The starting design was a 119-residue nanobody set against UPF0235 protein BRD15_06970 from Halobacteriales. Every structure and outcome described here was computed, and none was measured.

Target sequence: MATGDPEDALTESGNETLVKFDVTPGAAETRVPSGFNEWRNRFEARLSEPAQDGRANAELTDELSELFGTSVRLAQGRSSSKKTVAVSASFESVLDGLVNALDSN

Starting nanobody: EVQLVESGGGLVQAGGSLRLSCAASGFKVRYYNIGWYRQAPGKQRVVVASITRGGSTDYANSVKGRFTISRDNAKNTVYLQMNSLKPEDTAVYYCARPSLSPTTGIISWGQGTQVTVSS

Here is the predicted structure of the unmutated complex.
Amino acid sequence: MATGDPEDALTESGNETLVKFDVTPGAAETRVPSGFNEWRNRFEARLSEPAQDGRANAELTDELSELFGTSVRLAQGRSSSKKTVAVSASFESVLDGLVNALDSN
Amino acid sequence: EVQLVESGGGLVQAGGSLRLSCAASGFKVRYYNIGWYRQAPGKQRVVVASITRGGSTDYANSVKGRFTISRDNAKNTVYLQMNSLKPEDTAVYYCARPSLSPTTGIISWGQGTQVTVSS
């Protein structure tokens, strides 16, 4: 079975780090990240907001901005469960932050 | 392909020591909580020791103080140092990697290594 590691969800892009997410909107509680999918090479997020009117998207970027203490924008996947966010932080800072956050879930 | 290969088992006299290795391929052990389990003849597989990605360890009461789990991220290997071995430690020992995804829930197992402790 071919799988990936958390670092495989990240890509450096200028002064940003792009992170691939798989998002479940309308969940009972918010958890960001809620896991890492080794098959799809995406971090997972559970969001309490529904998908409509960009509410889940806003929740995702807000939660990640709080986690990293910096700006986060949605780069891809406005209308898809498969999203890419851009974090204004280094590759290692973003990787360590996401992996450490898996322990509290 | 995810693989876990246990080695270091064998026949040892009571009071002796063995060091088991779990060599991982297809993933980096640094990201996972890894466990050692054992299964004695006719019994269920039970957890013996675990190590979190952050390095915290936990042990079954029956082995606490005698067994030590450790991890070498550079060698992508997890170890179980077994000291003061007793006949009741006789079992097949397995290492296991849980998934990082709650939605998949797949645990990856090694094939096991036999440990036999004679009196």

Residues are numbered sequentially along each chain, not by an antibody scheme. In CDR1, K28 formed a salt bridge with target E7, Y31 lay against target D5, P6, E7 and V99, and Y32 hydrogen-bonded to target E38. From CDR2, R53 paired with target D103. CDR3 met target E38 through R97 and S99, while its L100 and S101 made backbone hydrogen bonds with F36 on a target strand.

The first variant changed S to Y at position 99 and was far inferior by the score. The small CDR3 serine had hydrogen-bonded to target E38, and with tyrosine the nanobody could not be placed reliably. Tyrosine also has a hydroxyl, but its ring may be too bulky here.

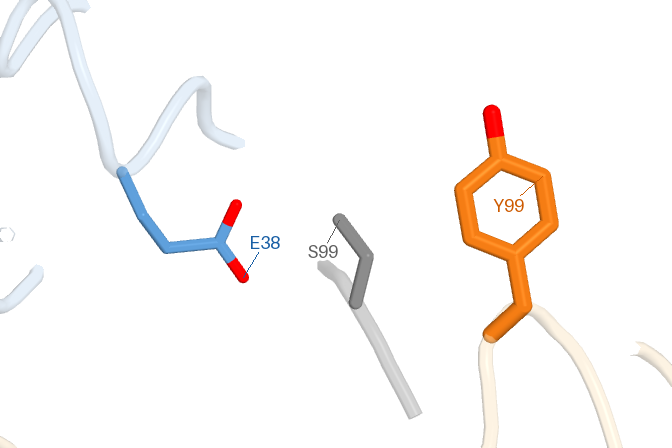
S to Y at position 99, overlaid on the earlier pose near target E38, with the old side chain gray, the new one orange and the target's residues blue. Here and below, any dashes link polar atoms that lie close in one sampled model; only those that persist from model to model count as bonds in the text.

Changing Y to K at position 32 and L to V at position 100 gave a far inferior score. Y32 had bonded to target E38, and L100 had rested against target P6, F36 and E38. No dependable pose emerged. Lysine might seem to suit a glutamate, but losing the ring, shortening the leucine or both may have outweighed any attraction.

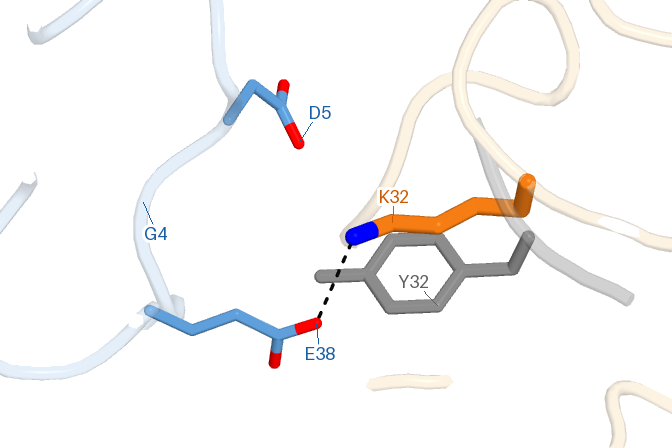
Y to K at position 32, with target G4, D5 and E38.

Y to V at position 31, paired with R to F at position 53, was also far inferior, leaving the binding mode uncertain. Valine cannot reproduce the tyrosine's hydrogen bond to target E7, and phenylalanine cannot form the arginine's salt bridge with target D103. Either loss could be responsible.

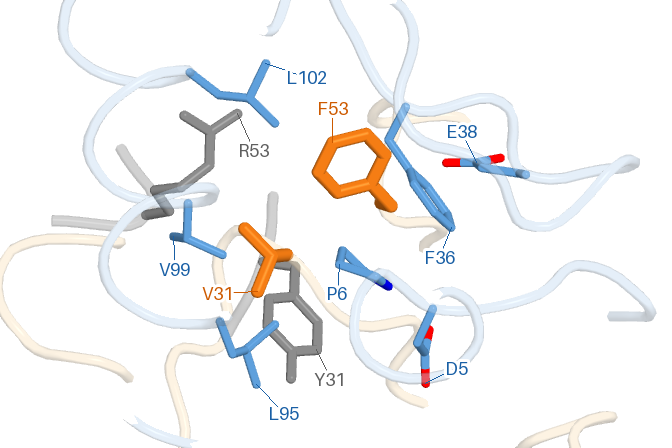
Y to V at position 31 and R to F at position 53, with target residues including D5, P6, V99 and L102.

With I to Y at position 106, the score was about level. The CDR3 isoleucine had only grazed target W39, whereas tyrosine lay against it and hydrogen-bonded to target E38. Meanwhile, binder Y32 lost its packing against E38, and S99 and L100 lost their hydrogen bonds to it. Gains and losses seem to have cancelled, and the change was not kept.

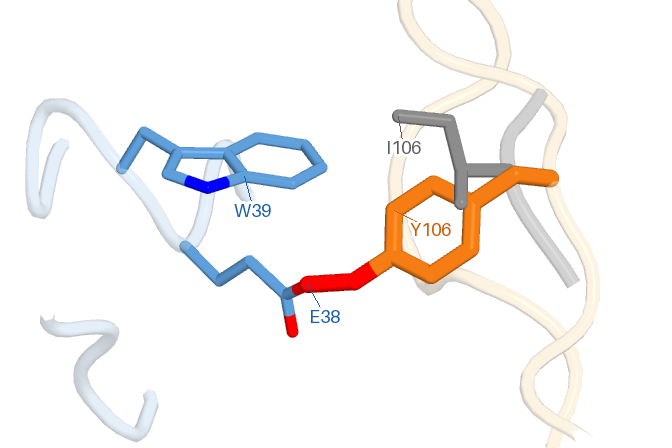
I to Y at position 106, with target E38 and W39.

Next came Y to H at position 31 with P to Y at position 102, a combination far inferior by the score. The complex was too uncertain to read. Histidine may cover less of the patch around target P6 and V99, while replacing the proline, which had brushed target S34, G35 and E44, may have loosened CDR3.

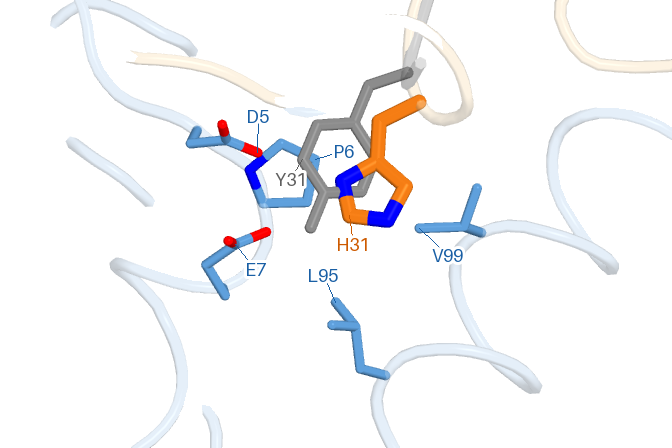
Y to H at position 31, with target D5, P6, E7, L95 and V99.

A variant carrying Y to R at position 32 and T to H at position 103 proved far inferior. Y32 had both touched and hydrogen-bonded to target E38, while T103 had scarcely reached target E44. Both new side chains can pair with acids in principle, yet no credible pose resulted.

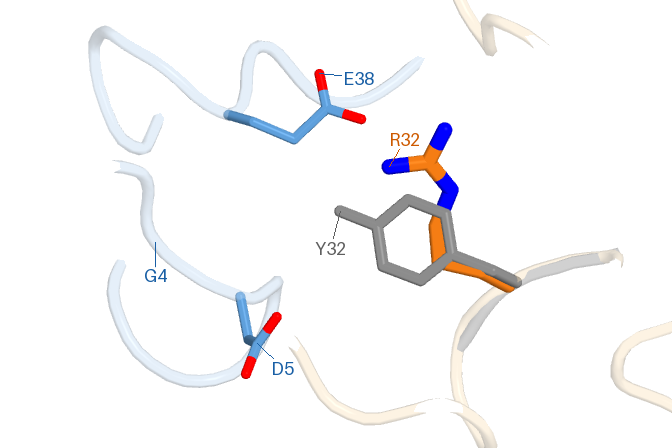
Y to R at position 32, overlaid on the earlier pose beside target G4, D5 and E38.

Y to E at position 31 with L to H at position 100 earned a far inferior score. The new contacts could not be established. Glutamate would bring negative charge close to target D5 and E7, and histidine would put a polar ring beside target P6 and F36, both plausible liabilities.

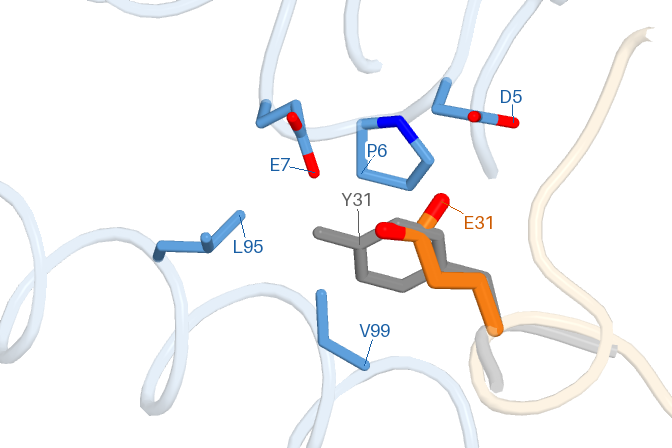
Y to E at position 31, overlaid on the earlier pose among target D5, P6, E7, L95 and V99.

Within CDR1, R to A at position 30 and Y to F at position 32 together were far inferior by the score, with no trustworthy placement. R30 had made only glancing contact with target D96, and phenylalanine lacks just the hydroxyl of Y32, a partner of target E38. That hydroxyl may matter, but so may the arginine's charge near an acidic surface.

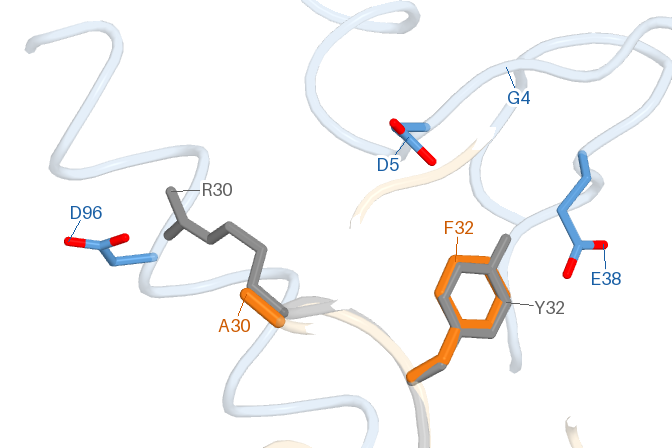
Y to F at position 32 and R to A at position 30, overlaid on the earlier pose with target G4, D5, E38 and D96.

On its own, Y to N at position 31 was far inferior. The tyrosine had spanned target D5, P6, E7 and V99, and with asparagine the model found no convincing arrangement. Asparagine can hydrogen-bond too, so this isolated change suggests that the site needs the ring's reach and broad surface.

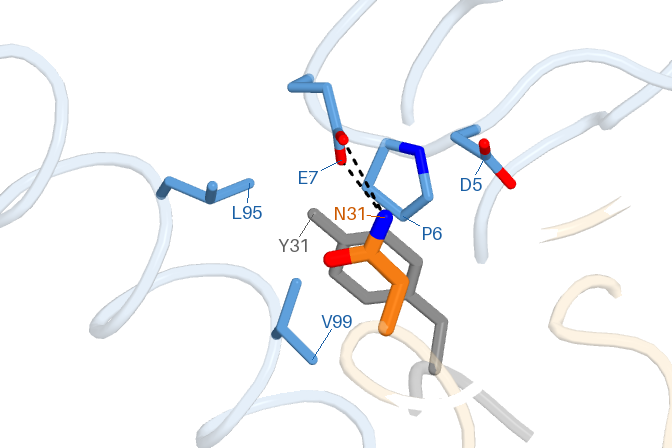
Y to N at position 31, with target D5, P6, E7, L95 and V99.

Changing V to I at position 29 was superior by the score. Neither residue made lasting contact with the target, but binder L100 traded its packing against target E38 for target L102, a more natural partner for leucine. The extra carbon in CDR1 may have adjusted how the loops sat. This variant replaced the start as the working design.

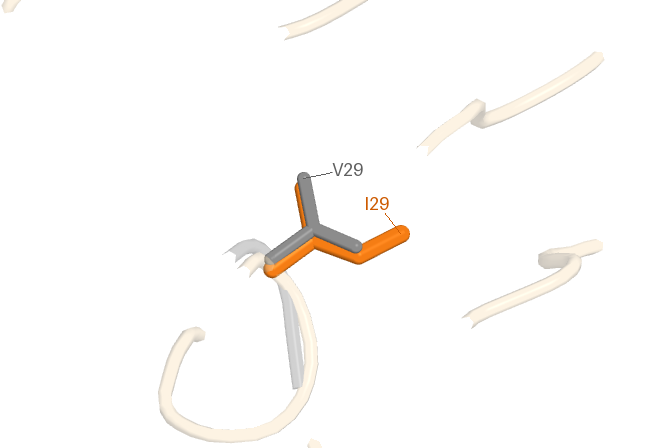
V to I at position 29, with no target residue near enough to draw.

Against that working design, R to H at position 53 with L to N at position 100 was far inferior and yielded no reliable complex. Histidine, short and mostly neutral, is probably a poor substitute in the salt bridge to target D103. Asparagine would set a polar amide where leucine had met the hydrophobic target residues P6, F36 and L102.

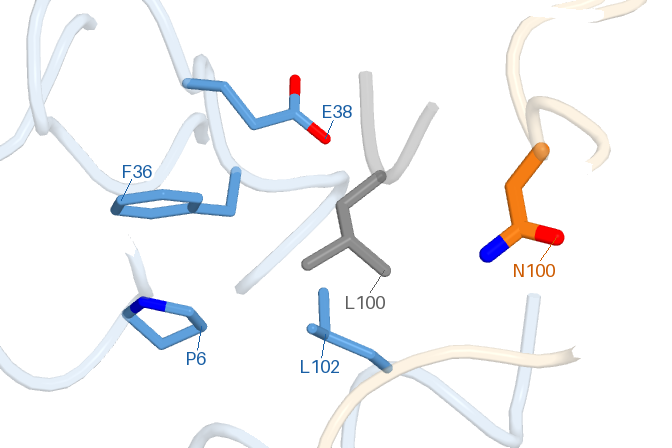
L to N at position 100, overlaid on the earlier pose with target P6, F36, E38 and L102.

Combining F to R at position 27 with Y to E at position 32 produced a far inferior score. The pose was left in doubt. F27 had hardly touched target D5 and may instead have supported CDR1, while a glutamate at 32 could repel the tyrosine's former partner, target E38.

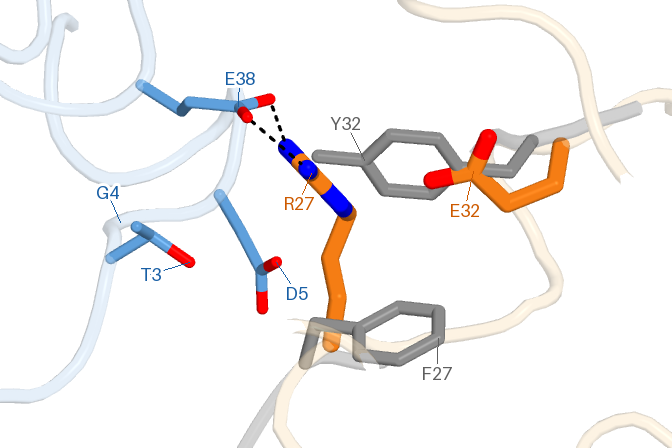
F to R at position 27 and Y to E at position 32, with target T3, G4, D5 and E38.

In CDR3, L to V at position 100 and P to S at position 102 made a far inferior variant whose placement was unresolved. Valine stays hydrophobic but may not reach across target P6, F36 and L102 as leucine did. The proline had only skimmed the target, so any cost of serine may lie in added flexibility.

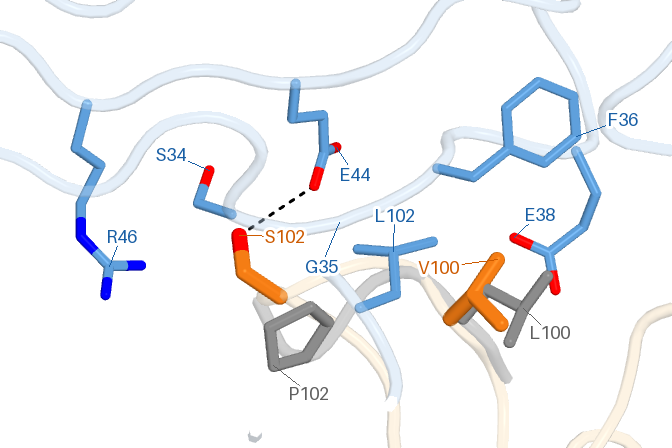
L to V at position 100 and P to S at position 102, with target residues including S34, F36, E44 and L102.

Y to R at position 31 alongside L to V at position 100 was likewise far inferior by the score. Arginine could complement target D5 and E7, but no dependable pose supported that idea. Both original side chains had leaned on target P6, so the pair may have stripped packing from one shared patch.

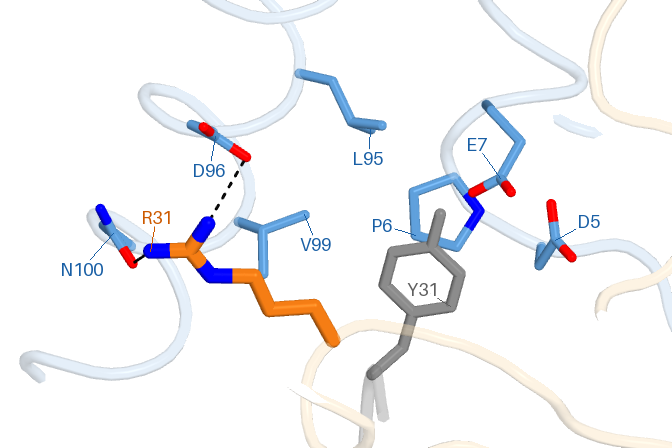
Y to R at position 31, with target residues including D5, P6, E7 and V99.

S to I at position 56 and T to S at position 103 left the score essentially unchanged. Position 56 in CDR2 had no steady contact either way, and serine at 103 grazed target E44 as threonine had. Binder L100 lost its contact with target L102 at no evident cost. Neither change was carried forward.

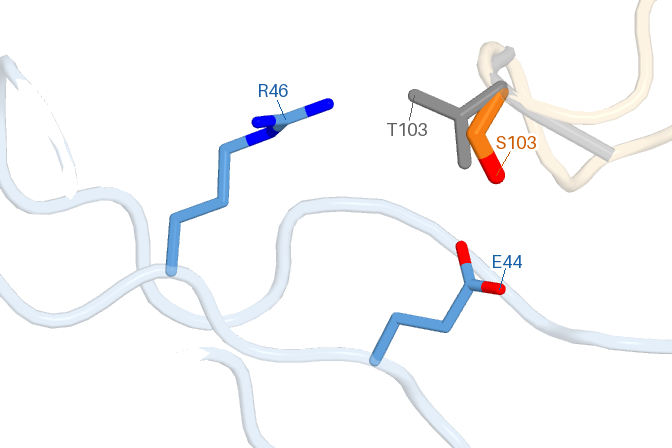
T to S at position 103, with target E44 and R46.

Changing L to E at position 100 and S to P at position 101 gave a far inferior score and no settled pose. Both original residues had made backbone hydrogen bonds with target F36. Proline has no backbone NH to donate and no hydroxyl for target E44, while glutamate would bring a charge into leucine's hydrophobic patch. Either could have disrupted the pairing.

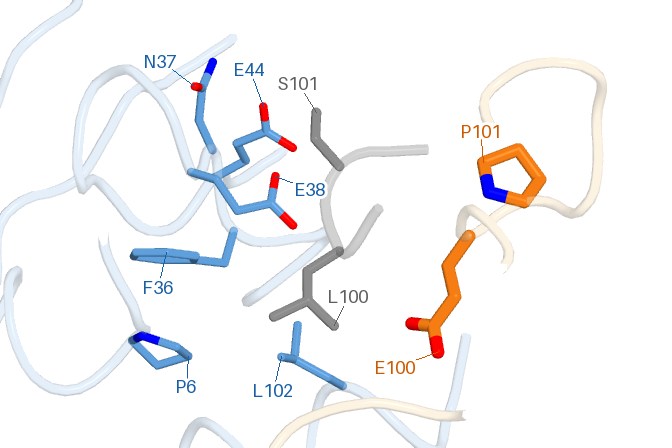
L to E at position 100 and S to P at position 101, overlaid on the earlier pose with target residues including P6, F36, E38 and E44.

The variant with I to M at position 34 and G to N at position 54 was superior by the score. Neither position, in CDR1 and CDR2 respectively, held a steady target contact before or after. Elsewhere, binder R97 gained a hydrogen bond to target T3, P102 settled against target S34 and I107 against target E38, while R53 lost its packing against target D103. An indirect shift of the loops seems likely, though neither change can be credited alone. Both entered the working design.

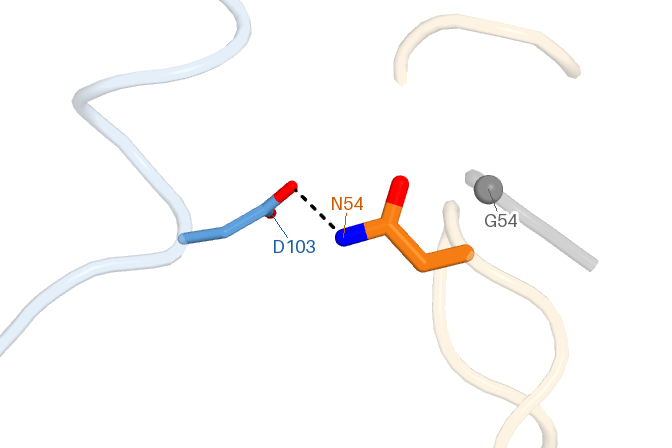
G to N at position 54, with target D103.

N to R at position 33 and P to R at position 98 together were superior by the score, and both were kept. Neither position touched the target consistently, before or after. Binder Y32 exchanged its hydrogen bond to target E38 for bonds to target D5 and the backbone of G4, and binder R53 regained its packing against target D103. Added positive charge may suit this acidic surface, or the loops may have shifted, but the contacts do not settle the cause.

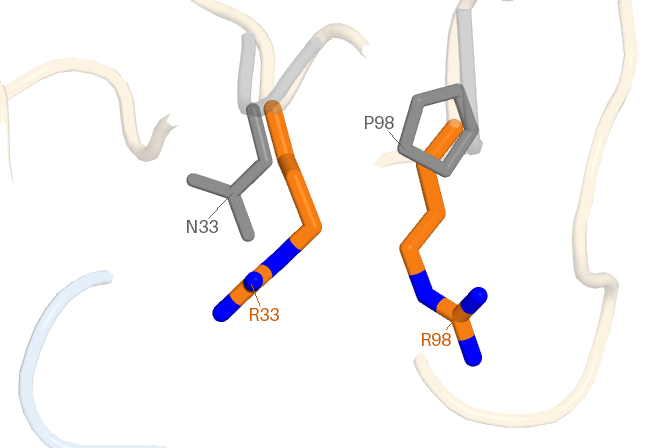
N to R at position 33 and P to R at position 98, with no target residue near enough to draw.

That variant was the best overall, far superior to the start by the score and with a confidently predicted interface. It carried five changes: V to I at position 29, N to R at position 33, I to M at position 34, G to N at position 54 and P to R at position 98. In this complex, binder N54 also hydrogen-bonded to target D103.

Final nanobody: EVQLVESGGGLVQAGGSLRLSCAASGFKIRYYRMGWYRQAPGKQRVVVASITRNGSTDYANSVKGRFTISRDNAKNTVYLQMNSLKPEDTAVYYCARRSLSPTTGIISWGQGTQVTVSS

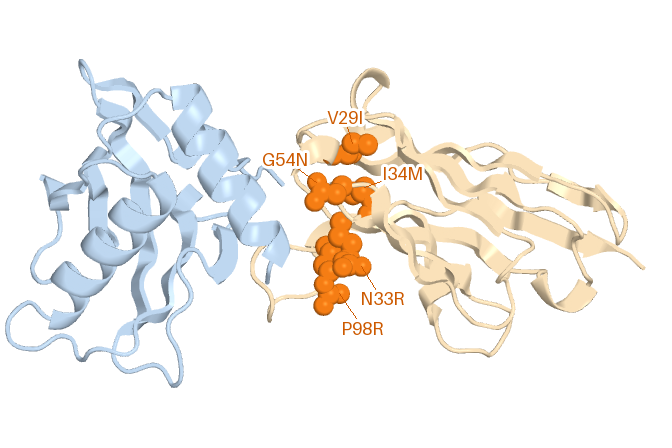
The final complex, with the target pale blue, the binder pale orange and the side chains that differ from the start as orange spheres.

For this target, the predictions favor a binder that covers the hydrophobic patch of P6, F36, V99 and L102 and offers hydrogen bonds or positive charge to the surrounding acids. On the binder, the clearest cases are a broad tyrosine ring at 31 and a small serine at 99, each tested alone. Contacts and paired changes also point to tyrosine at 32, leucine at 100, serine at 101 with its backbone free to pair, and basic residues at 28 and 53. They argue against bulk at 99, proline at 101, and shorter or charged replacements at 31, 32 and 100. The predicted gains came from leaving those contact residues in place and changing their neighbors.